Biochemist: The target is a winged helix-turn-helix domain from Prevotella: MVEKKNVTKTTTKRTATKKACVKKAPVKVDLSSENVGFKAGDVYNALVAENRGLAVSEIAKTANISIEEAYLGIGWLLKEGKINSEDEKLVLA

The starting binder is a nanobody, numbered sequentially along its chain: QVQLQESGGGLVQPGGSLRLSCAASGRTFRIKAMGWFRQAPGKGREFVASIDWRDGSTDYTDSVKGRFTISRDNAKNTMYLQMNNLKPEDTATYYCARSDTDEYGSGGLGYLHWGQGTQVTVSS

The two are predicted to dock like this:
């Protein structure tokens, strides 16, 4: 049996490359569908836990994920109809 | 108040077996599902298996099908993971997770309660 076709999930390490020139390392986000699915779960769970609309920054803080990761999860959940956008906040549908 | 207590991790040779347990406490009448997730160093989380608390139906990630069996004992509010034919790629911290919501999924959606994790290391 071959394990051949899986959504690859890879956490790419963010690495400052040089101490002299690095002000802010680029955020590198794992774009695999598996990882994005977990970010959607993290976003959803933050909204359930707070039981109110949350701005993107609040979601990222509550879920302990980056802003970039929060947007990925939000996009996923919007497509699935599990959340709505209201007044620059996300709410459970 | 909700607590998940994992046990059963350890070091094992390739081809070996381990059995993980996760005992749930706190408002256990609310449990809708429990699941196992894992994370290897430097990698993202991975769904392993889940069991619906009401009807006992199970789901598994493809890489563990046929080797791992999830089960439950509702009277003890305990979930188990029997892991057979272990491989080096199964090495990870294994987390018990609990959902009290009807919507839950392999991306962790609905799982608001997580254990501390138990280490499984498969190495010769």
């Amino acid at each position: 049996m071959v394990e051949k076709k899986n959504v690859t999930k890879t956490t790419t390490k963010r690495t400052a490359t040089k101490k002299a020139c690095v002000k802010k390392a680029p955020v590198k986000v794992d774009l695999s569908s598996e990882n994005v699915g977990f970010k959607a779960g993290d976003v959803y769970n933050a909204l359930v836990a707070e039981n109110r609309g949350l701005a993107v920054s609040e979601i990222a803080k509550t879920a302990n994920i980056s802003i970039e990761e929060a947007y990925l999860g939000i996009g996923w959940l919007l497509k699935e109809g599990k959340i709505n956008s209201e007044d620059e906040k996300l709410v459970l549908a | 108040q909700v607590q998940l207590q994992e046990s059963g991790g350890g070091l094992v040779q390739p081809g070996g077996s381990l059995r993980l347990s996760c005992a749930a406490s706190g408002r256990t009448f609310r449990i809708k599902a429990m699941g196992w997730f894992r994370q290897a160093p430097g990698k993202g989380r991975e769904f392993v298996a889940s069991i619906d608390w009401r009807d006992g139906s199970t789901d598994y990630t493809d890489s563990v099908k046929g080797r791992f069996t999830i089960s439950r004992d509702n009277a003890k509010n305990t979930m188990y993971l029997q892991m057979n034919n272990l491989k080096p790629e199964d090495t990870a911290t294994y987390y018990c997770a609990r959902s009290d919501t009807d919507e839950y999924g392999s991306g962790g959606l609905g799982y608001l309660h997580w254990g501390q994790g138990t280490q499984v290391t498969v190495s010769s």

How does it sit?

Structural biologist: Every structure and outcome here is a computational prediction, not a measurement. In CDR3, the backbones of Gly108, Gly110 and Tyr111 hydrogen-bond to target Asn45, flanked by Leu109 and Leu112, while Glu103 pairs with target Lys82. Framework Phe37 and Arg45 rest on target Phe38, and Arg45 forms a salt bridge with target Asp42.

Biochemist: What about histidine in place of Gly110, whose backbone bonds to target Asn45?

Structural biologist: It comes out far behind in the prediction, with no reliable placement. This position may lack room for a side chain.

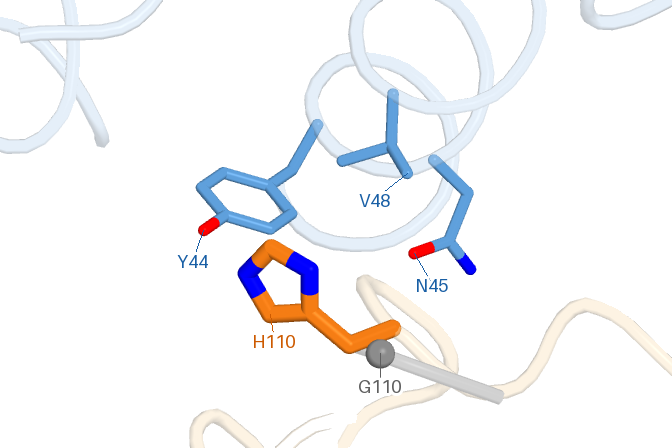
Histidine in place of Gly110 on the earlier pose, near target Tyr44, Asn45 and Val48, with old side chains gray, new ones orange and target residues blue. Here and below, any dashes link polar atoms that lie close in one sampled model; the discussion ignores those that don't recur across predictions.

Biochemist: And leucine in place of Gly107, glutamine in place of Gly108 and phenylalanine in place of Leu112? Gly107 grazes target Gly37, Phe38 and Gly41; Gly108 bonds to target Asn45; Leu112 lies against target Asn45, Val48 and Ala49.

Structural biologist: Predicted binding is much weaker and the pose uncertain. The combined bulk may crowd the loop.

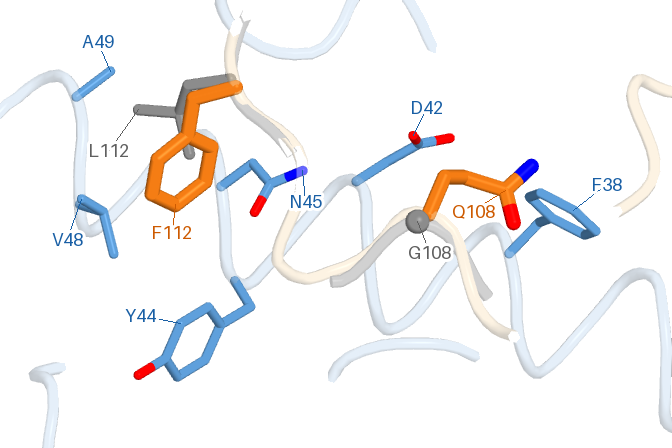
Phenylalanine in place of Leu112 and glutamine in place of Gly108 on the earlier pose, near target Phe38, Asn45 and Val48.

Biochemist: Arginine in place of CDR3's Ser106, which just brushes target Phe38?

Structural biologist: That is predicted to improve binding greatly, and becomes the baseline. The pose shifts, but arginine also only brushes Phe38, so the contacts leave the gain unexplained.

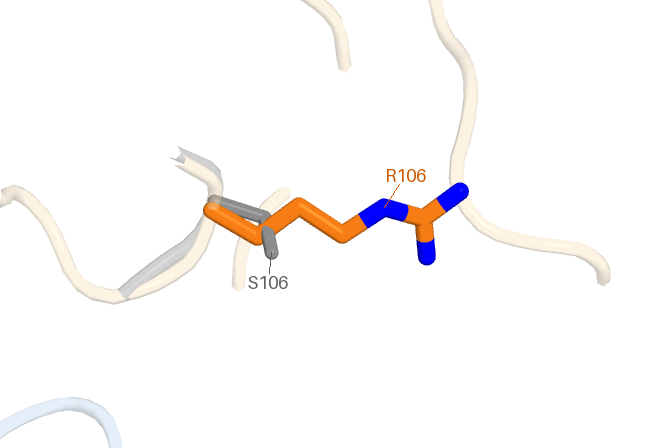
Arginine in place of Ser106, with the old binder laid onto the new pose.

Biochemist: Glutamate in place of Gly107, lightly touching target Gly37, Phe38 and Gly41?

Structural biologist: It is predicted to be strongly deleterious. Glutamate settles against Gly37 and the binder moves. Its charge may suit neither the nonpolar surroundings nor target Glu34.

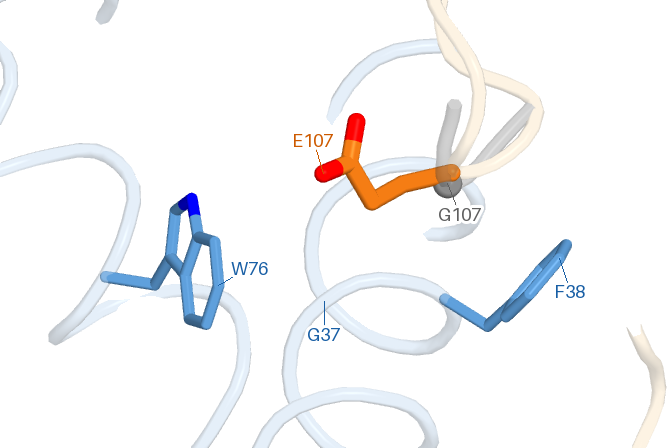
Glutamate in place of Gly107, with target Gly37, Phe38 and Trp76.

Biochemist: Suppose we put isoleucine in place of Arg106, glutamine in place of Gly107 and asparagine in place of Gly110. The first two skim target Phe38; Gly110 bonds to target Asn45.

Structural biologist: The candidate falls far behind in the prediction and lacks a dependable pose. Losing Arg106 or filling position 110 could each contribute.

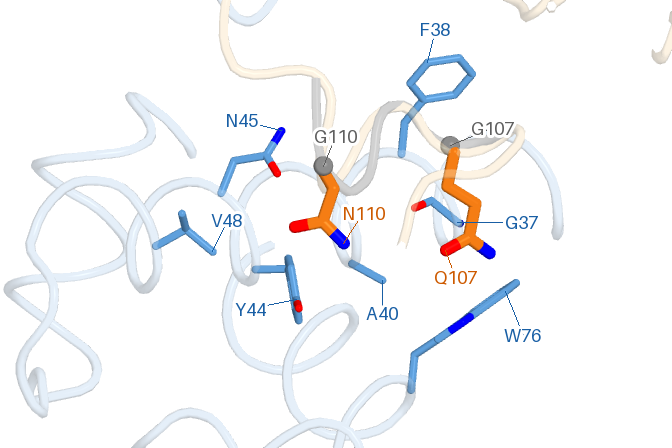
Glutamine in place of Gly107 and asparagine in place of Gly110 on the earlier pose, near target Phe38, Asn45 and Trp76.

Biochemist: Arginine in place of Tyr111, another backbone partner of target Asn45?

Structural biologist: That is predicted to be very harmful, leaving the placement unresolved. Arginine could make the same backbone bond, so perhaps the ring supports the loop's shape.

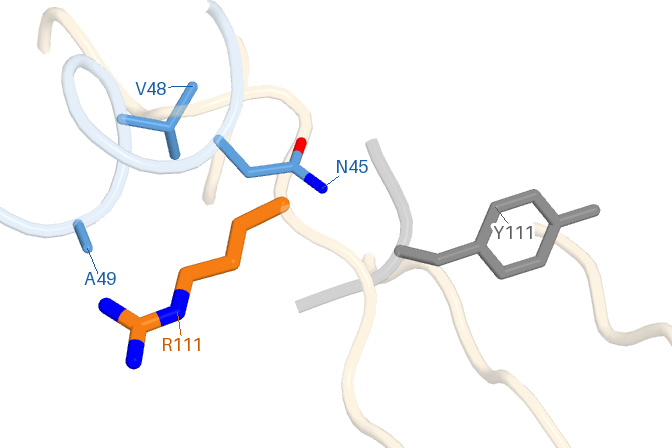
Arginine in place of Tyr111 on the earlier pose, near target Asn45, Val48 and Ala49.

Biochemist: How about valine in place of Gly107, asparagine in place of Gly108 and glycine in place of Leu109? Those glycines meet target Phe38 and Asn45 respectively, and Leu109 leans on target Tyr44 and Lys82.

Structural biologist: Predicted binding is far weaker, with no settled arrangement. Lost leucine packing and a stiffer backbone before it are both plausible causes.

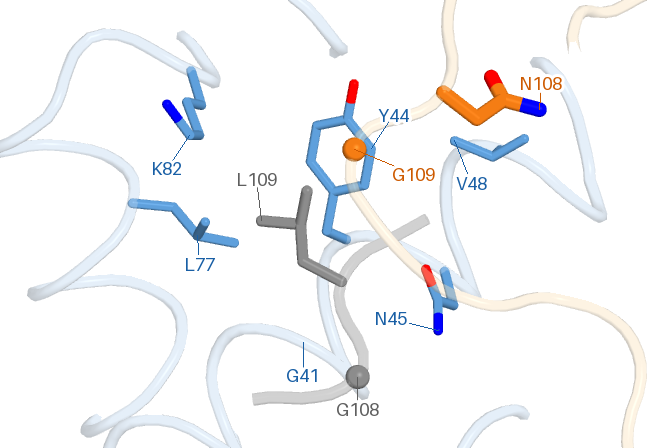
Glycine in place of Leu109 and asparagine in place of Gly108 on the earlier pose, near target Tyr44, Asn45 and Lys82.

Biochemist: Isoleucine in place of Arg106, methionine in place of Gly110 and asparagine in place of Leu112? Arg106 grazes target Phe38, the others meet target Asn45, and Leu112 also covers target Val48 and Ala49.

Structural biologist: Together they are predicted to impair binding severely, and no clear pose emerges. Polar asparagine may cover that hydrophobic patch poorly, though its effect isn't isolated.

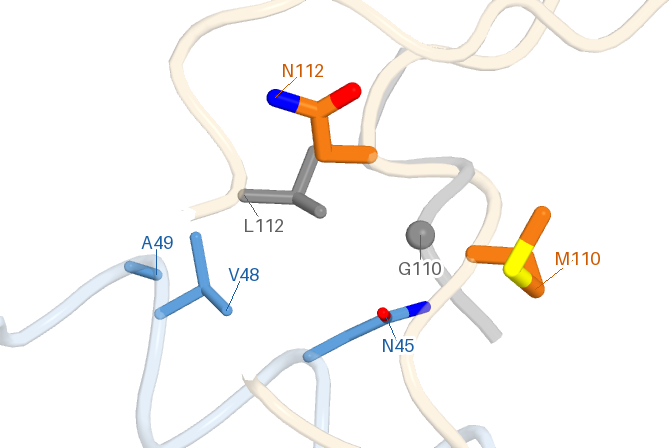
Asparagine in place of Leu112 and methionine in place of Gly110 on the earlier pose, near target Asn45, Val48 and Ala49.

Biochemist: Take alanine in place of Gly108, bonded to target Asn45, and phenylalanine in place of both Leu109 and Leu112, which rest on target Tyr44 and Val48 respectively.

Structural biologist: This comes out far behind in the prediction, its docking uncertain. All three add volume, so shape may matter beyond hydrophobicity.

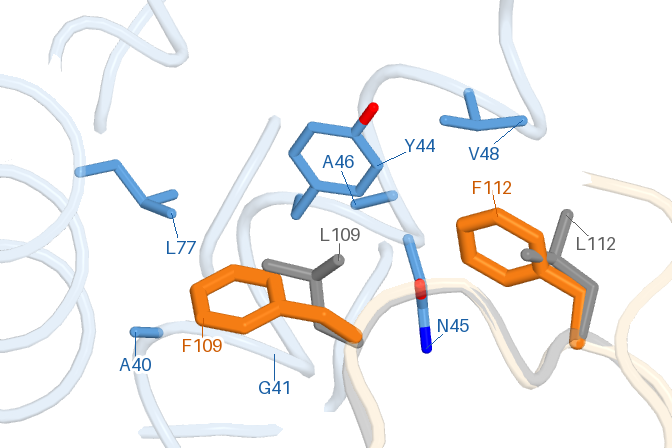
Phenylalanine in place of Leu112 and Leu109 on the earlier pose, near target Tyr44, Asn45 and Val48.

Biochemist: Serine in place of Glu103, which forms the salt bridge with target Lys82?

Structural biologist: The substitution is predicted to be highly deleterious, with no trustworthy pose. Short, uncharged serine cannot replace an ion pair that probably anchors the loop.

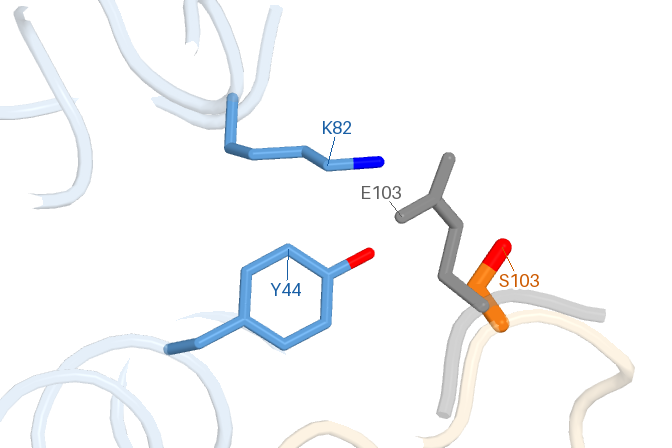
Serine in place of Glu103, with target Tyr44 and Lys82.

Biochemist: Arginine in place of Asp52, isoleucine in place of Thr101 and tyrosine in place of Gly107? Asp52 in CDR2 and Thr101 in CDR3 make no lasting target contact, and Gly107 skims target Gly37, Phe38 and Gly41.

Structural biologist: Predicted binding is much stronger, and all three join Arg106 in the baseline. Tyr107 nestles against target Glu34, Gly37, Phe38 and Trp76, Ile101 reaches target Val48, and Arg52 makes no persistent contact. Framework Glu46 also no longer sits near the like-charged target Glu34. Added aromatic and aliphatic packing probably helps, but the credit can't be divided.

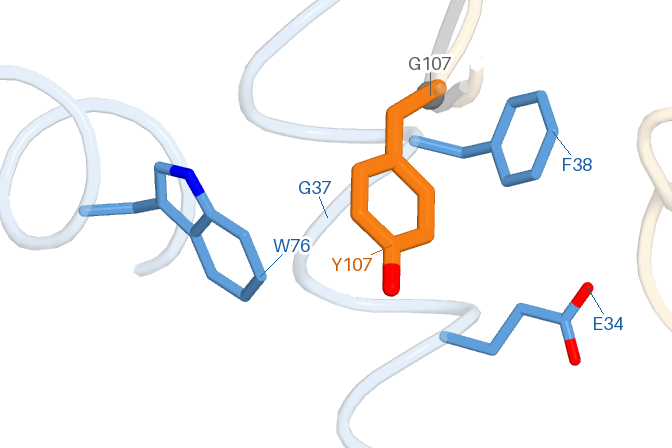
Tyrosine in place of Gly107, with target Glu34, Gly37, Phe38 and Trp76.

Biochemist: Tryptophan in place of Arg106, histidine in place of Tyr107 and methionine in place of Gly110? Arg106 brushes target Phe38, Tyr107 lies against it, and Gly110 bonds to target Asn45.

Structural biologist: The set is predicted to be very harmful, and the pose is undetermined. Crowding at 110 could suffice, so this says little about the rings.

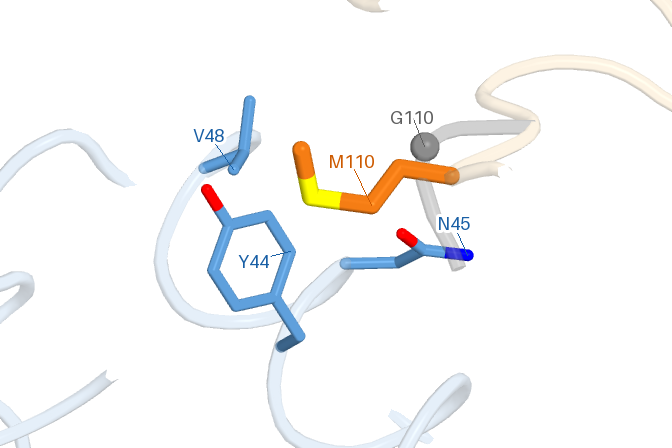
Methionine in place of Gly110 on the earlier pose, near target Tyr44, Asn45 and Val48.

Biochemist: What about only phenylalanine in place of Leu112, over target Asn45, Val48 and Ala49?

Structural biologist: It is predicted to impair binding greatly. The ring keeps Asn45 and Val48 but loses Ala49, and binder Tyr111 loses its bond to Asn45. Binder Arg45 is no longer near the like-charged target Lys39, but that evidently doesn't compensate. The larger ring probably nudges the loop out of position.

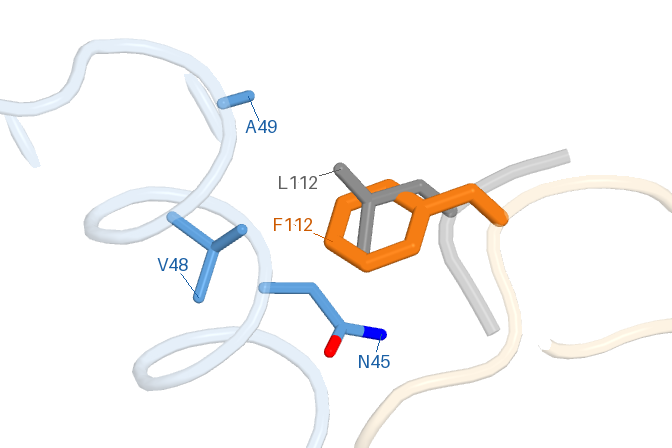
Phenylalanine in place of Leu112, with target Asn45, Val48 and Ala49.

Biochemist: Tyrosine in place of Gly108, with its backbone bond to target Asn45?

Structural biologist: Far behind in the prediction, without a convincing pose. The loop may need glycine's smallness or backbone freedom here.

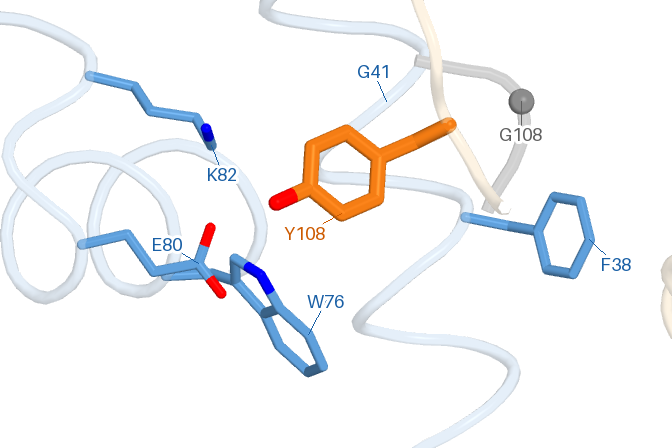
Tyrosine in place of Gly108 on the earlier pose, near target Phe38, Gly41 and Trp76.

Biochemist: Serine in place of both Phe29 and Arg106, with glycine in place of Tyr107? Phe29 in CDR1 has no stable target contact, Arg106 grazes target Phe38, and Tyr107 meets target Glu34, Gly37, Phe38 and Trp76.

Structural biologist: Predicted binding is weaker. Ser29 stays out of contact, Ser106 and Gly107 only skim the target, and binder Glu46 is back near target Glu34. Lost tyrosine packing may contribute, but Arg106 and Phe29 go too.

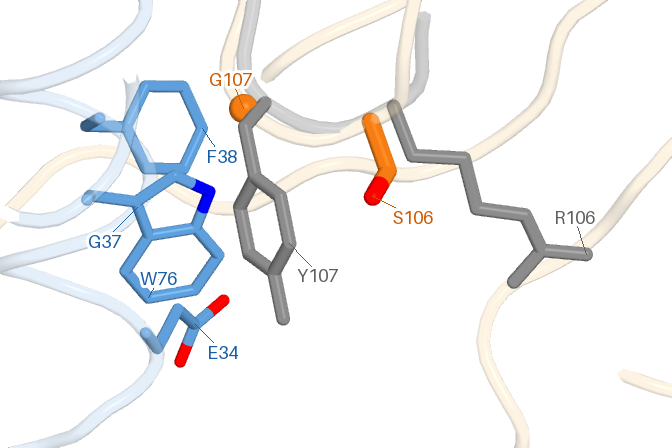
Glycine in place of Tyr107 and serine in place of Arg106, with target Glu34, Gly37, Phe38 and Trp76.

Biochemist: Arginine in place of Tyr107, serine in place of Gly110 and glycine in place of Leu112? They currently meet target Trp76, Asn45 and Val48 respectively.

Structural biologist: That is predicted to be severely deleterious, with no reliable placement. It likely sacrifices packing on both sides of the loop's backbone bonds.

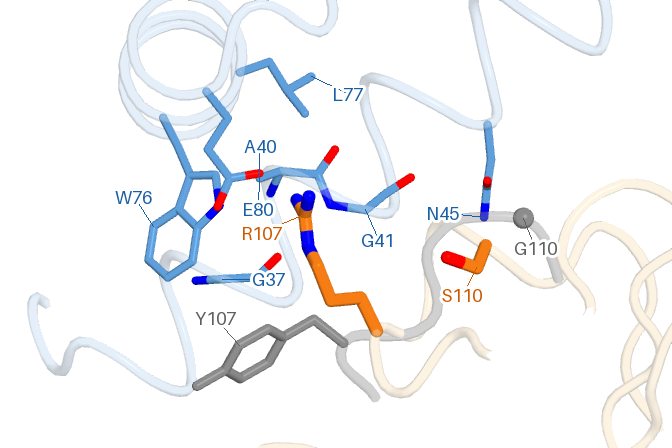
Arginine in place of Tyr107 and serine in place of Gly110 on the earlier pose, near target Gly37, Asn45 and Trp76.

Biochemist: Which design is best overall?

Structural biologist: The one carrying Arg52, Ile101, Arg106 and Tyr107, which comes out far ahead of the start with a confidently predicted interface: QVQLQESGGGLVQPGGSLRLSCAASGRTFRIKAMGWFRQAPGKGREFVASIRWRDGSTDYTDSVKGRFTISRDNAKNTMYLQMNNLKPEDTATYYCARSDIDEYGRYGLGYLHWGQGTQVTVSS

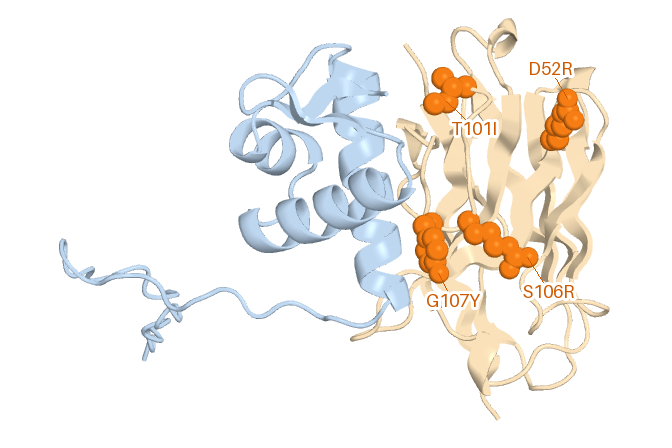
The final complex, target pale blue and binder pale orange, with side chains that differ from the start as orange spheres.

Biochemist: So what does this target want from a binder?

Structural biologist: The predictions favor a loop presenting its backbone to target Asn45, with glycines at binder positions 108 and 110 and tyrosine at 111. They favor an acid at 103 for target Lys82, leucine at 112 over target Val48 and Ala49, and, for unclear reasons, arginine at 106. Tyr107 against target Phe38 and Trp76, Ile101 on target Val48 and Leu109 on target Tyr44 supply hydrophobic packing, though none is varied alone. Framework Phe37 and Arg45 cover target Phe38 and go untested. The predictions argue against bulk at 108 or 110, glutamate at 107, arginine at 111, phenylalanine at 112 and giving up the salt bridge at 103.